A lone tryptophan sits near the end of a helix in the pyocin activator protein PrtN from Rhodobacterales, our target. The site around it includes a methionine-rich N-terminal stretch and part of a helix near the C-terminus.

The target sequence: MNTAIMMMAMYNAQAIIDSEKVAQDWFELSVGKFHEKIRAGQIKLPLVLIEEESQKCAKGIHLIDFADYIDARHAAEKELKLMGH

The starting design, a minibinder of 94 residues: MEEAKKYLEEIMELFEKYSDKLYEENKEYFEAFKEVLEDVDEDMEEEVENFLKNTAEEIKESLGDEEELEEIFKKIVEFGSMVFPKIMRKILNQ

Structure prediction before any mutation:
């Protein structure tokens, strides 16, 4: 699945996506809850800082890392369906 | 979903017929969209099918006008940008 192509179109080829937008669009979580799950290891996505001057809300996710995460979750779900008689 | 895949293939053929340049520049997006259709569930089948059907008709009505084809492609991307996260949210929230 070529998730990166879809995401580049969705996010206008931005290399780093605002983590709040990812939380809302894909997880239906508040940004605080989303970050909490990432820190706990429940969502295996690296968080990065977007801007040095913004300390509370300016965190992002590399588009490529997110595309890889989605591909991995999709592959795992597809594997479970094949095995989940 | 067979009808939706059929409409998407028709859309791709029409883009290629009317503007080889626009088709070749965006071929990878069309292929990615086709893969997304395989994961569309019952909730979204009708919405996806209707969008693709109406879009194929819109392309035919454009009669190959390049500006209309570009606008139609933007609508396709906007629709895909709504559909893809919606499908994946069910997997991600389990």

Every structure and every effect on binding here is computed, and none is measured.

That tryptophan is target W26, and the binder's fourth helix lies across it, while the second helix meets the target's N-terminal stretch. We compare each design with the incumbent, the best so far, and carry substitutions forward only when they improve on it.

Is binding gained or reduced with N93K?

Prediction: Neither; it's about the same. At the tip of helix 4, binder N93 only grazes target W26, F27 and E28, and the lysine merely brushes target R73. Neither side chain seems engaged enough to matter, and we keep the starting design.

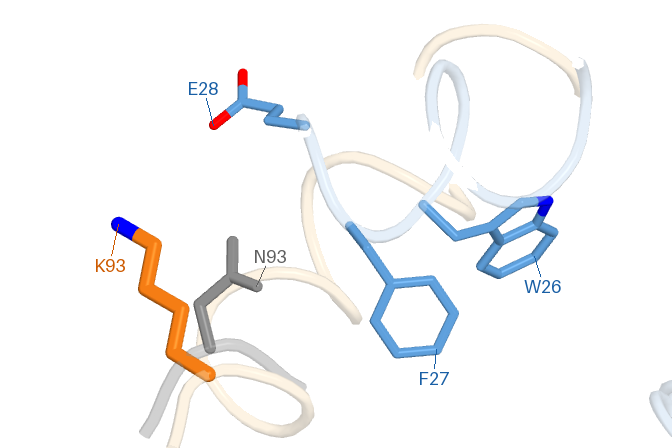
N93K beside target W26, F27 and E28, with the old side chain gray, the new one orange and target residues blue. Each close-up shows one of several predicted models, with close polar atoms joined by dashes; only those that persist from model to model count as bonds in the text.

How, does A32S+F84W change binding?

Prediction: It boosts binding. In helix 2, binder A32 rests against target I5 and M6; serine keeps M6 and adds a hydrogen bond to the backbone of target N2. In helix 4, the tryptophan retains the phenylalanine's contacts with target M1, T3, M6 and W26, and its larger ring also reaches M7. Binder E28 and E35 gain hydrogen bonds to target N2 and the M1 backbone, respectively.

Broader nonpolar coverage and better anchoring of the N-terminus could each help, but we cannot divide the credit. Both substitutions enter the incumbent.

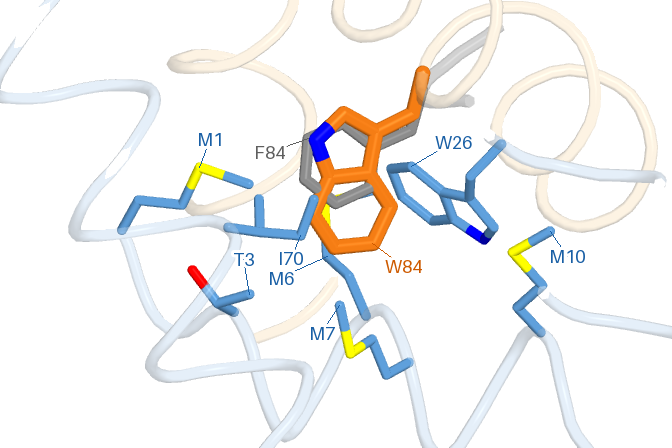
F84W among target M1, T3, M6, M7, M10, W26 and I70.

Excuse the basic question, but what does Y29A do to affinity?

Prediction: Reduces it sharply. Binder Y29, in helix 2, lies against target M6 and A9. With alanine, the binder cannot be placed on the target with confidence, probably because a methyl group leaves bare the nonpolar surface that the ring covers. We keep tyrosine.

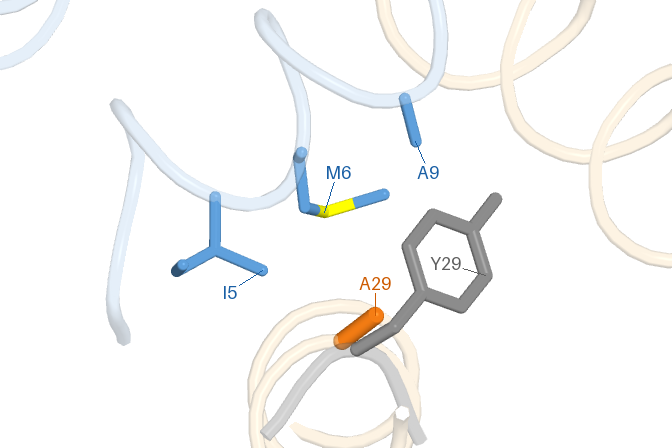
Y29A, laid onto the earlier design's pose, with target I5, M6 and A9.

Would you tag L92D as better, worse or a tie?

Prediction: Worse, by far. Near the end of helix 4, binder L92 nestles among target W26, F27, Y69, I70 and R73. Aspartate yields no reliable bound arrangement. Burying a charge in this largely aromatic and aliphatic pocket would mean stripping away its water, a likely reason for the loss.

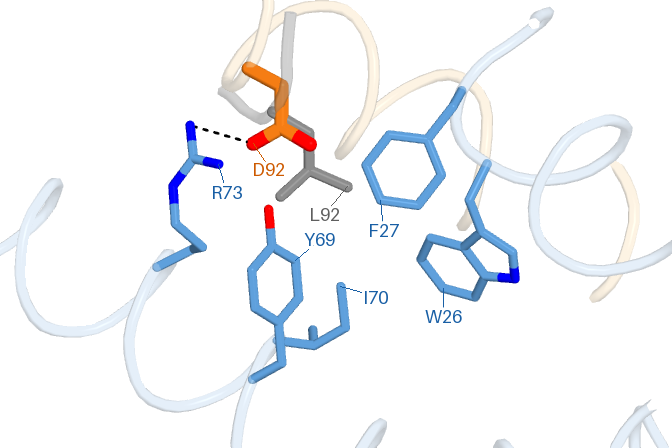
L92D with target W26, F27, Y69, I70 and R73.

Does D39E strengthen binding or weaken it?

Prediction: Neither; it's essentially unchanged. Binder D39, in helix 2, touches target H74 and hydrogen-bonds to it, and glutamate does the same, although binder M88 loses touch with target I70. The histidine apparently accepts a carboxylate at either length. The incumbent keeps aspartate.

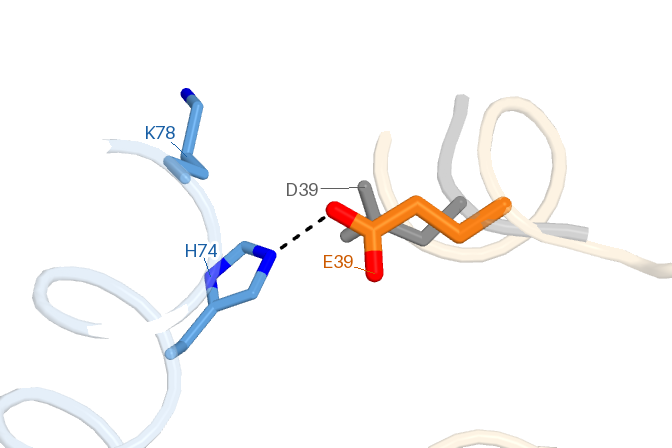
D39E near target H74 and K78.

Briefly, how does M88H change binding?

Prediction: It erodes binding severely. From helix 4, binder M88 fits between target W26, I70 and H74, whereas the histidine design has no dependable placement. A flexible, nonpolar methionine can mold itself to such a gap, and a rigid, polar ring presumably cannot.

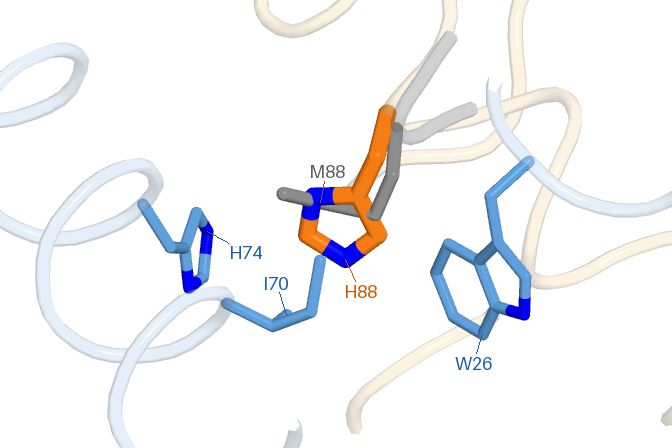
M88H with target W26, I70 and H74.

What does S32I do to affinity for the target?

Prediction: Lowers it greatly. Binder S32 touches target M6 and hydrogen-bonds to the N2 backbone; with isoleucine, how the chains meet becomes uncertain. The hydroxyl is gone, but the original alanine lacks one too and still docks, so crowding by the branched side chain is the likelier cause.

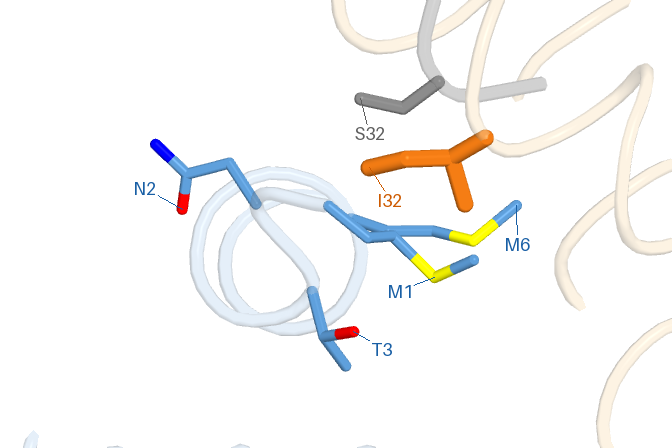
S32I beside target M1, N2, T3 and M6.

Better, worse or a tie: which fits P85F?

Prediction: Worse. Binder P85, in helix 4, sits against target M10 and W26, and phenylalanine keeps these and adds D25. Some packing appears elsewhere, including binder W84 against target I70, but binder E28 and S32 lose their hydrogen bonds to target N2, and binder D39 no longer packs against target H74. The bulky ring may shift the binder at the expense of helix 2. The incumbent stands.

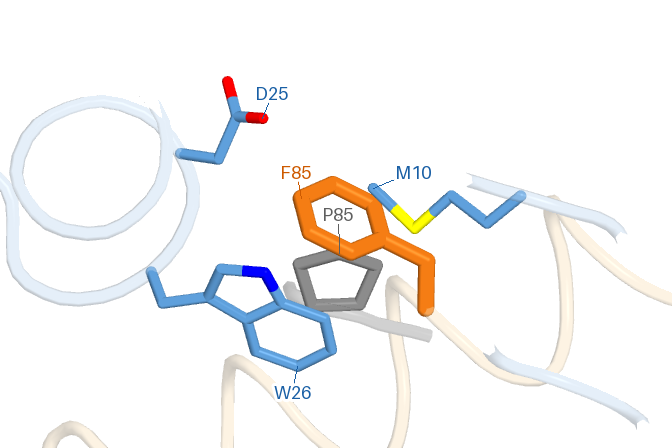
P85F with target M10, D25 and W26.

Is binding gained or reduced with M88Q?

Prediction: Reduced, heavily. In place of methionine's fit against target W26, I70 and H74, we get no trustworthy complex. Glutamine is flexible and close to methionine in size, so, taken with histidine, it points to polarity as the trouble at binder position 88.

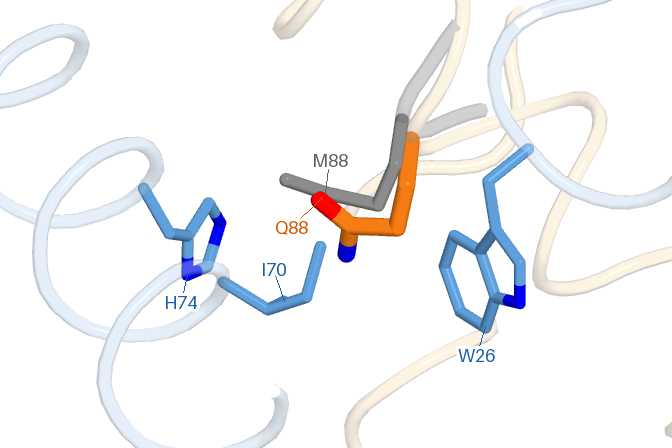
M88Q among target W26, I70 and H74.

Can you say how L92E changes binding?

Prediction: It weakens binding drastically. The leucine's contacts with target W26, F27, Y69, I70 and R73 give way to an unresolved docking. Glutamate reaches farther than aspartate and might in principle pair with target R73, yet the pocket appears to reject an acid of either length.

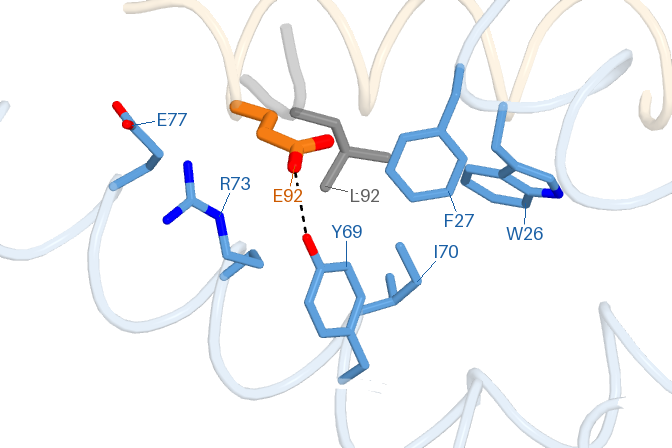
L92E with target W26, F27, Y69, I70, R73 and E77.

A simple question: what does D39F do to affinity?

Prediction: Reduces it. The phenylalanine spreads over target H74, E77 and K78, but gives up the aspartate's hydrogen bond to H74. Since glutamate preserves that bond and ties, this polar patch seems to value a hydrogen-bond partner above extra contact area. Binder D39 stays.

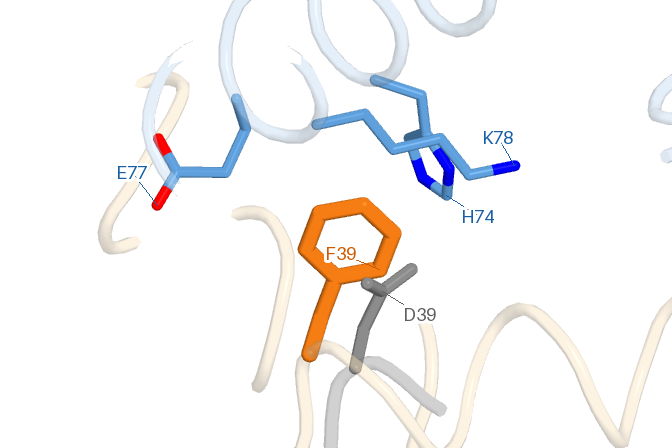
D39F beside target H74, E77 and K78.

Which tag goes on F33Y+M88Q: better, worse or tie?

Prediction: Much worse. Binder F33, in helix 2, leans on target M6, which the tyrosine hardly reaches. Binder Q88 holds on to target W26 but loses methionine's contacts with I70 and H74. New packing of binder Y29 on target I5 and binder S32 on target M1 does not compensate. M88Q is already very damaging alone, so we cannot tell what F33Y contributes.

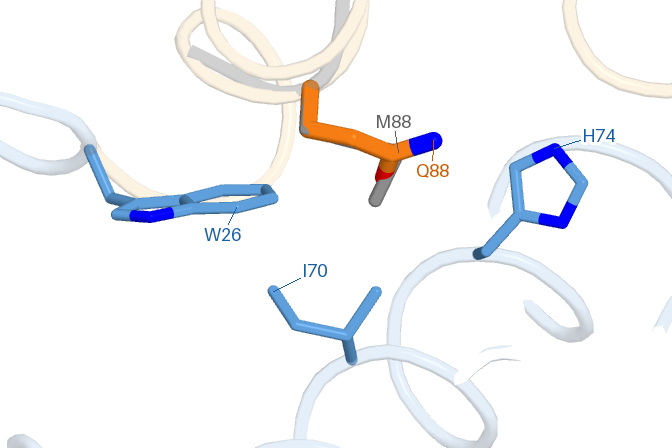
M88Q, from F33Y+M88Q, with target W26, I70 and H74.

Do we gain or lose binding with E66K?

Prediction: Neither; it stays about level. Binder position 66, in helix 4, makes no lasting contact with the target as glutamate or as lysine, which probably explains why reversing its charge matters little. Binder D39 and M88 lose packing against target H74 and I70, respectively, at no evident cost. We leave the substitution behind.

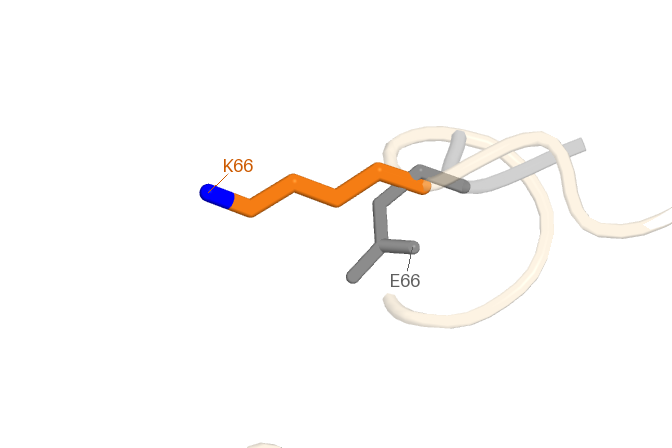
E66K, with no target residue close enough to be drawn.

In short, how does Y29E+P85L change binding?

Prediction: It undermines binding badly. In the incumbent, binder Y29 covers target M6 and A9, and binder P85 meets target M10 and W26. With both replaced, no convincing complex emerges. Given Y29A, trading the aromatic ring for a charge could be enough to explain this, and the leucine's own effect remains unknown.

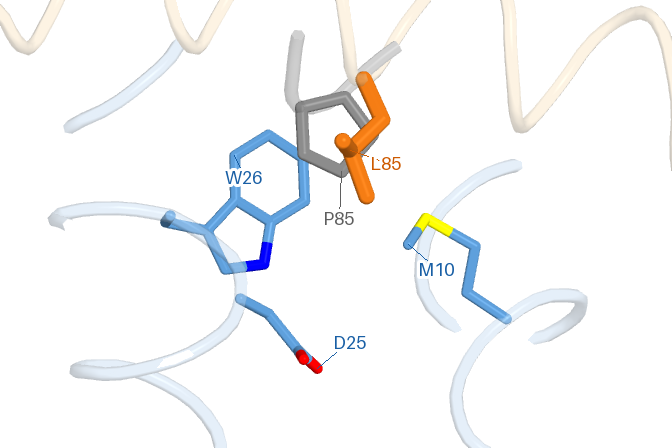
P85L, from Y29E+P85L, with target M10, D25 and W26.

Forgive another basic question: what does G80A do to affinity?

Prediction: Raises it. Binder G80, in helix 4, has no persistent contact with the target. Alanine just skims target M6, and binder Y29 picks up target I5. These small changes hardly explain the gain, but alanine favors a helix much more than glycine does and may steady the segment carrying binder W84 and M88. G80A joins the incumbent.

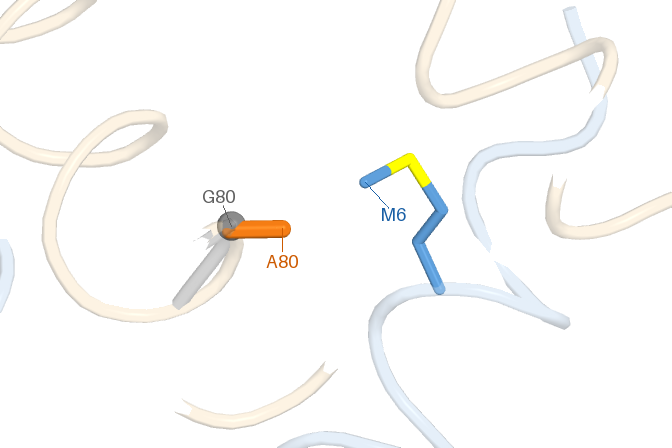
G80A near target M6.

Would you call P85R better, worse or a tie?

Prediction: Better. In this incumbent, binder P85 contacts only target W26, while arginine lies along M10, D25 and W26. Binder R89 gains a hydrogen bond to the target Q24 backbone and shifts its packing from target E28 to W26. Binder N93 now bonds to the target W26 backbone, though binder F33 eases away from target M6.

Arginine plausibly suits this mixed surface, offering an aliphatic stem to the nonpolar residues and a positive tip near the aspartate. Removing proline may also relax the helix, but P85F suggests that this alone is not enough. We carry P85R forward.

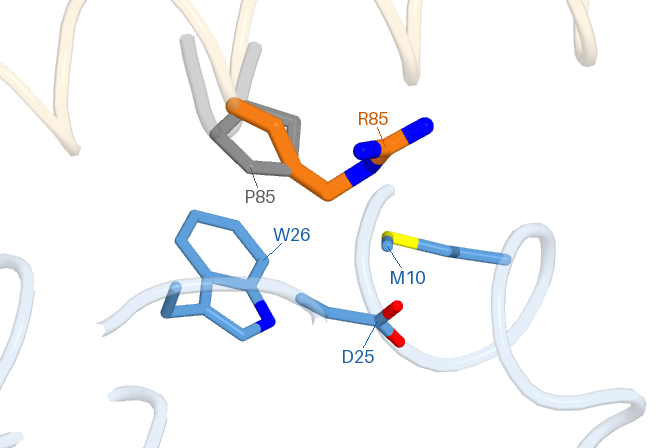
P85R beside target M10, D25 and W26.

Is binding gained or reduced with F33D?

Prediction: Reduced, and by a lot. Binder F33 now has only a glancing contact with target M6, and aspartate has no stable one. Yet binder Y29 and V77 lose target A9, and binder E28 loses its packing against target N2. The phenylalanine probably supports the binder's own core, where a charge could disturb the alignment of the helices. It stays.

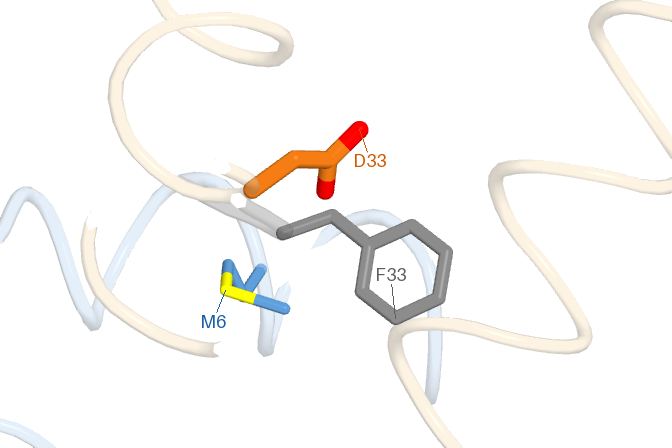
F33D near target M6.

How, briefly, does R85F change binding?

Prediction: It erodes binding steeply. Phenylalanine touches target M10, D25 and W26, just as arginine does. Farther off, binder I91 and L92 gain target H74 and F66, while binder V36, V77 and S81 lose target M6, A9 and M10, respectively. The rigid ring offers no charge to target D25 and may again tip the binder away from the N-terminal stretch. We keep arginine.

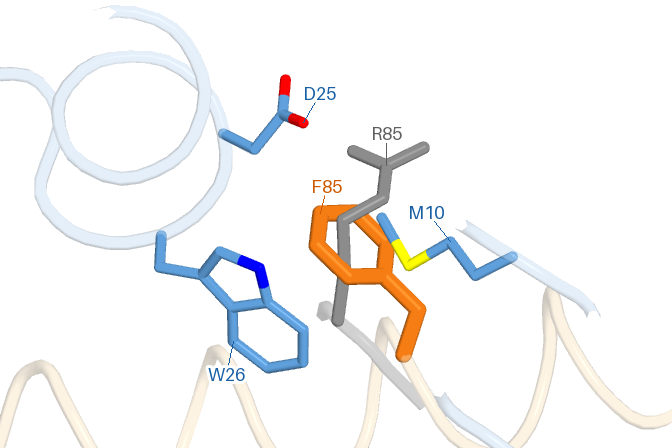
R85F with target M10, D25 and W26.

How would you tag binder E78K: better, worse or tie?

Prediction: Tie. Although this position belongs to helix 4, neither glutamate nor lysine engages the target consistently. Its charge seems to matter little, and the incumbent is unchanged.

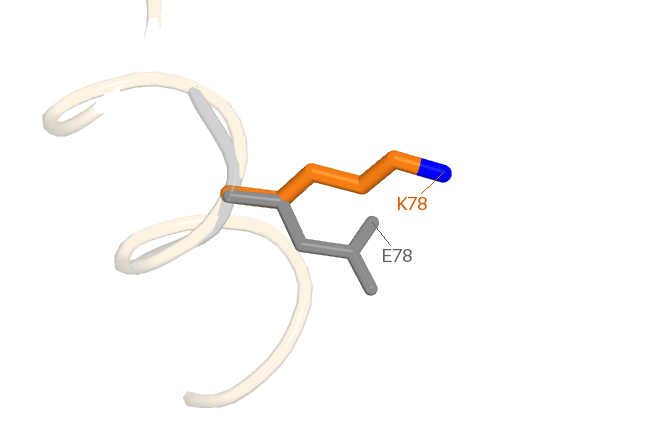
Binder E78K, with no target residue near enough to be drawn.

The best design overall is therefore A32S+G80A+F84W+P85R. It is predicted to bind far better than the start, and its interface is modelled with confidence.

Its sequence: MEEAKKYLEEIMELFEKYSDKLYEENKEYFESFKEVLEDVDEDMEEEVENFLKNTAEEIKESLGDEEELEEIFKKIVEFASMVWRKIMRKILNQ

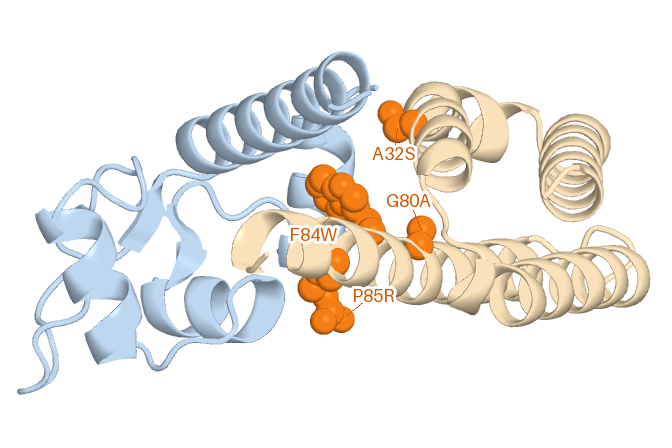
The final complex, with the target pale blue, the binder pale orange and the side chains of A32S+G80A+F84W+P85R as orange spheres.

So what does this target want from a binder? The predictions favor a nonpolar face on helix 4, gathered around target W26: leucine at binder position 92 for the aromatic pocket, methionine at 88 reaching target I70 and H74, and a large aromatic at 84 against the N-terminal methionines. Alongside these, they favor arginine at 85, where nonpolar surface meets target D25, and alanine over glycine at 80.

On helix 2, they favor an aromatic ring at 29 over target M6 and A9, a small residue at 32 beside target N2, phenylalanine at 33 as a likely internal support, and an acid at 39 to hydrogen-bond with target H74. Serine at 32 and tryptophan at 84 are established as a predicted gain only together.

The predictions argue against acids at binder positions 33 and 92, polar side chains at 88, bulk at 32, phenylalanine at 39 or 85, and loss of the ring at 29. Lysine at 66, 78 or 93 brings no predicted benefit in the designs where it is tried.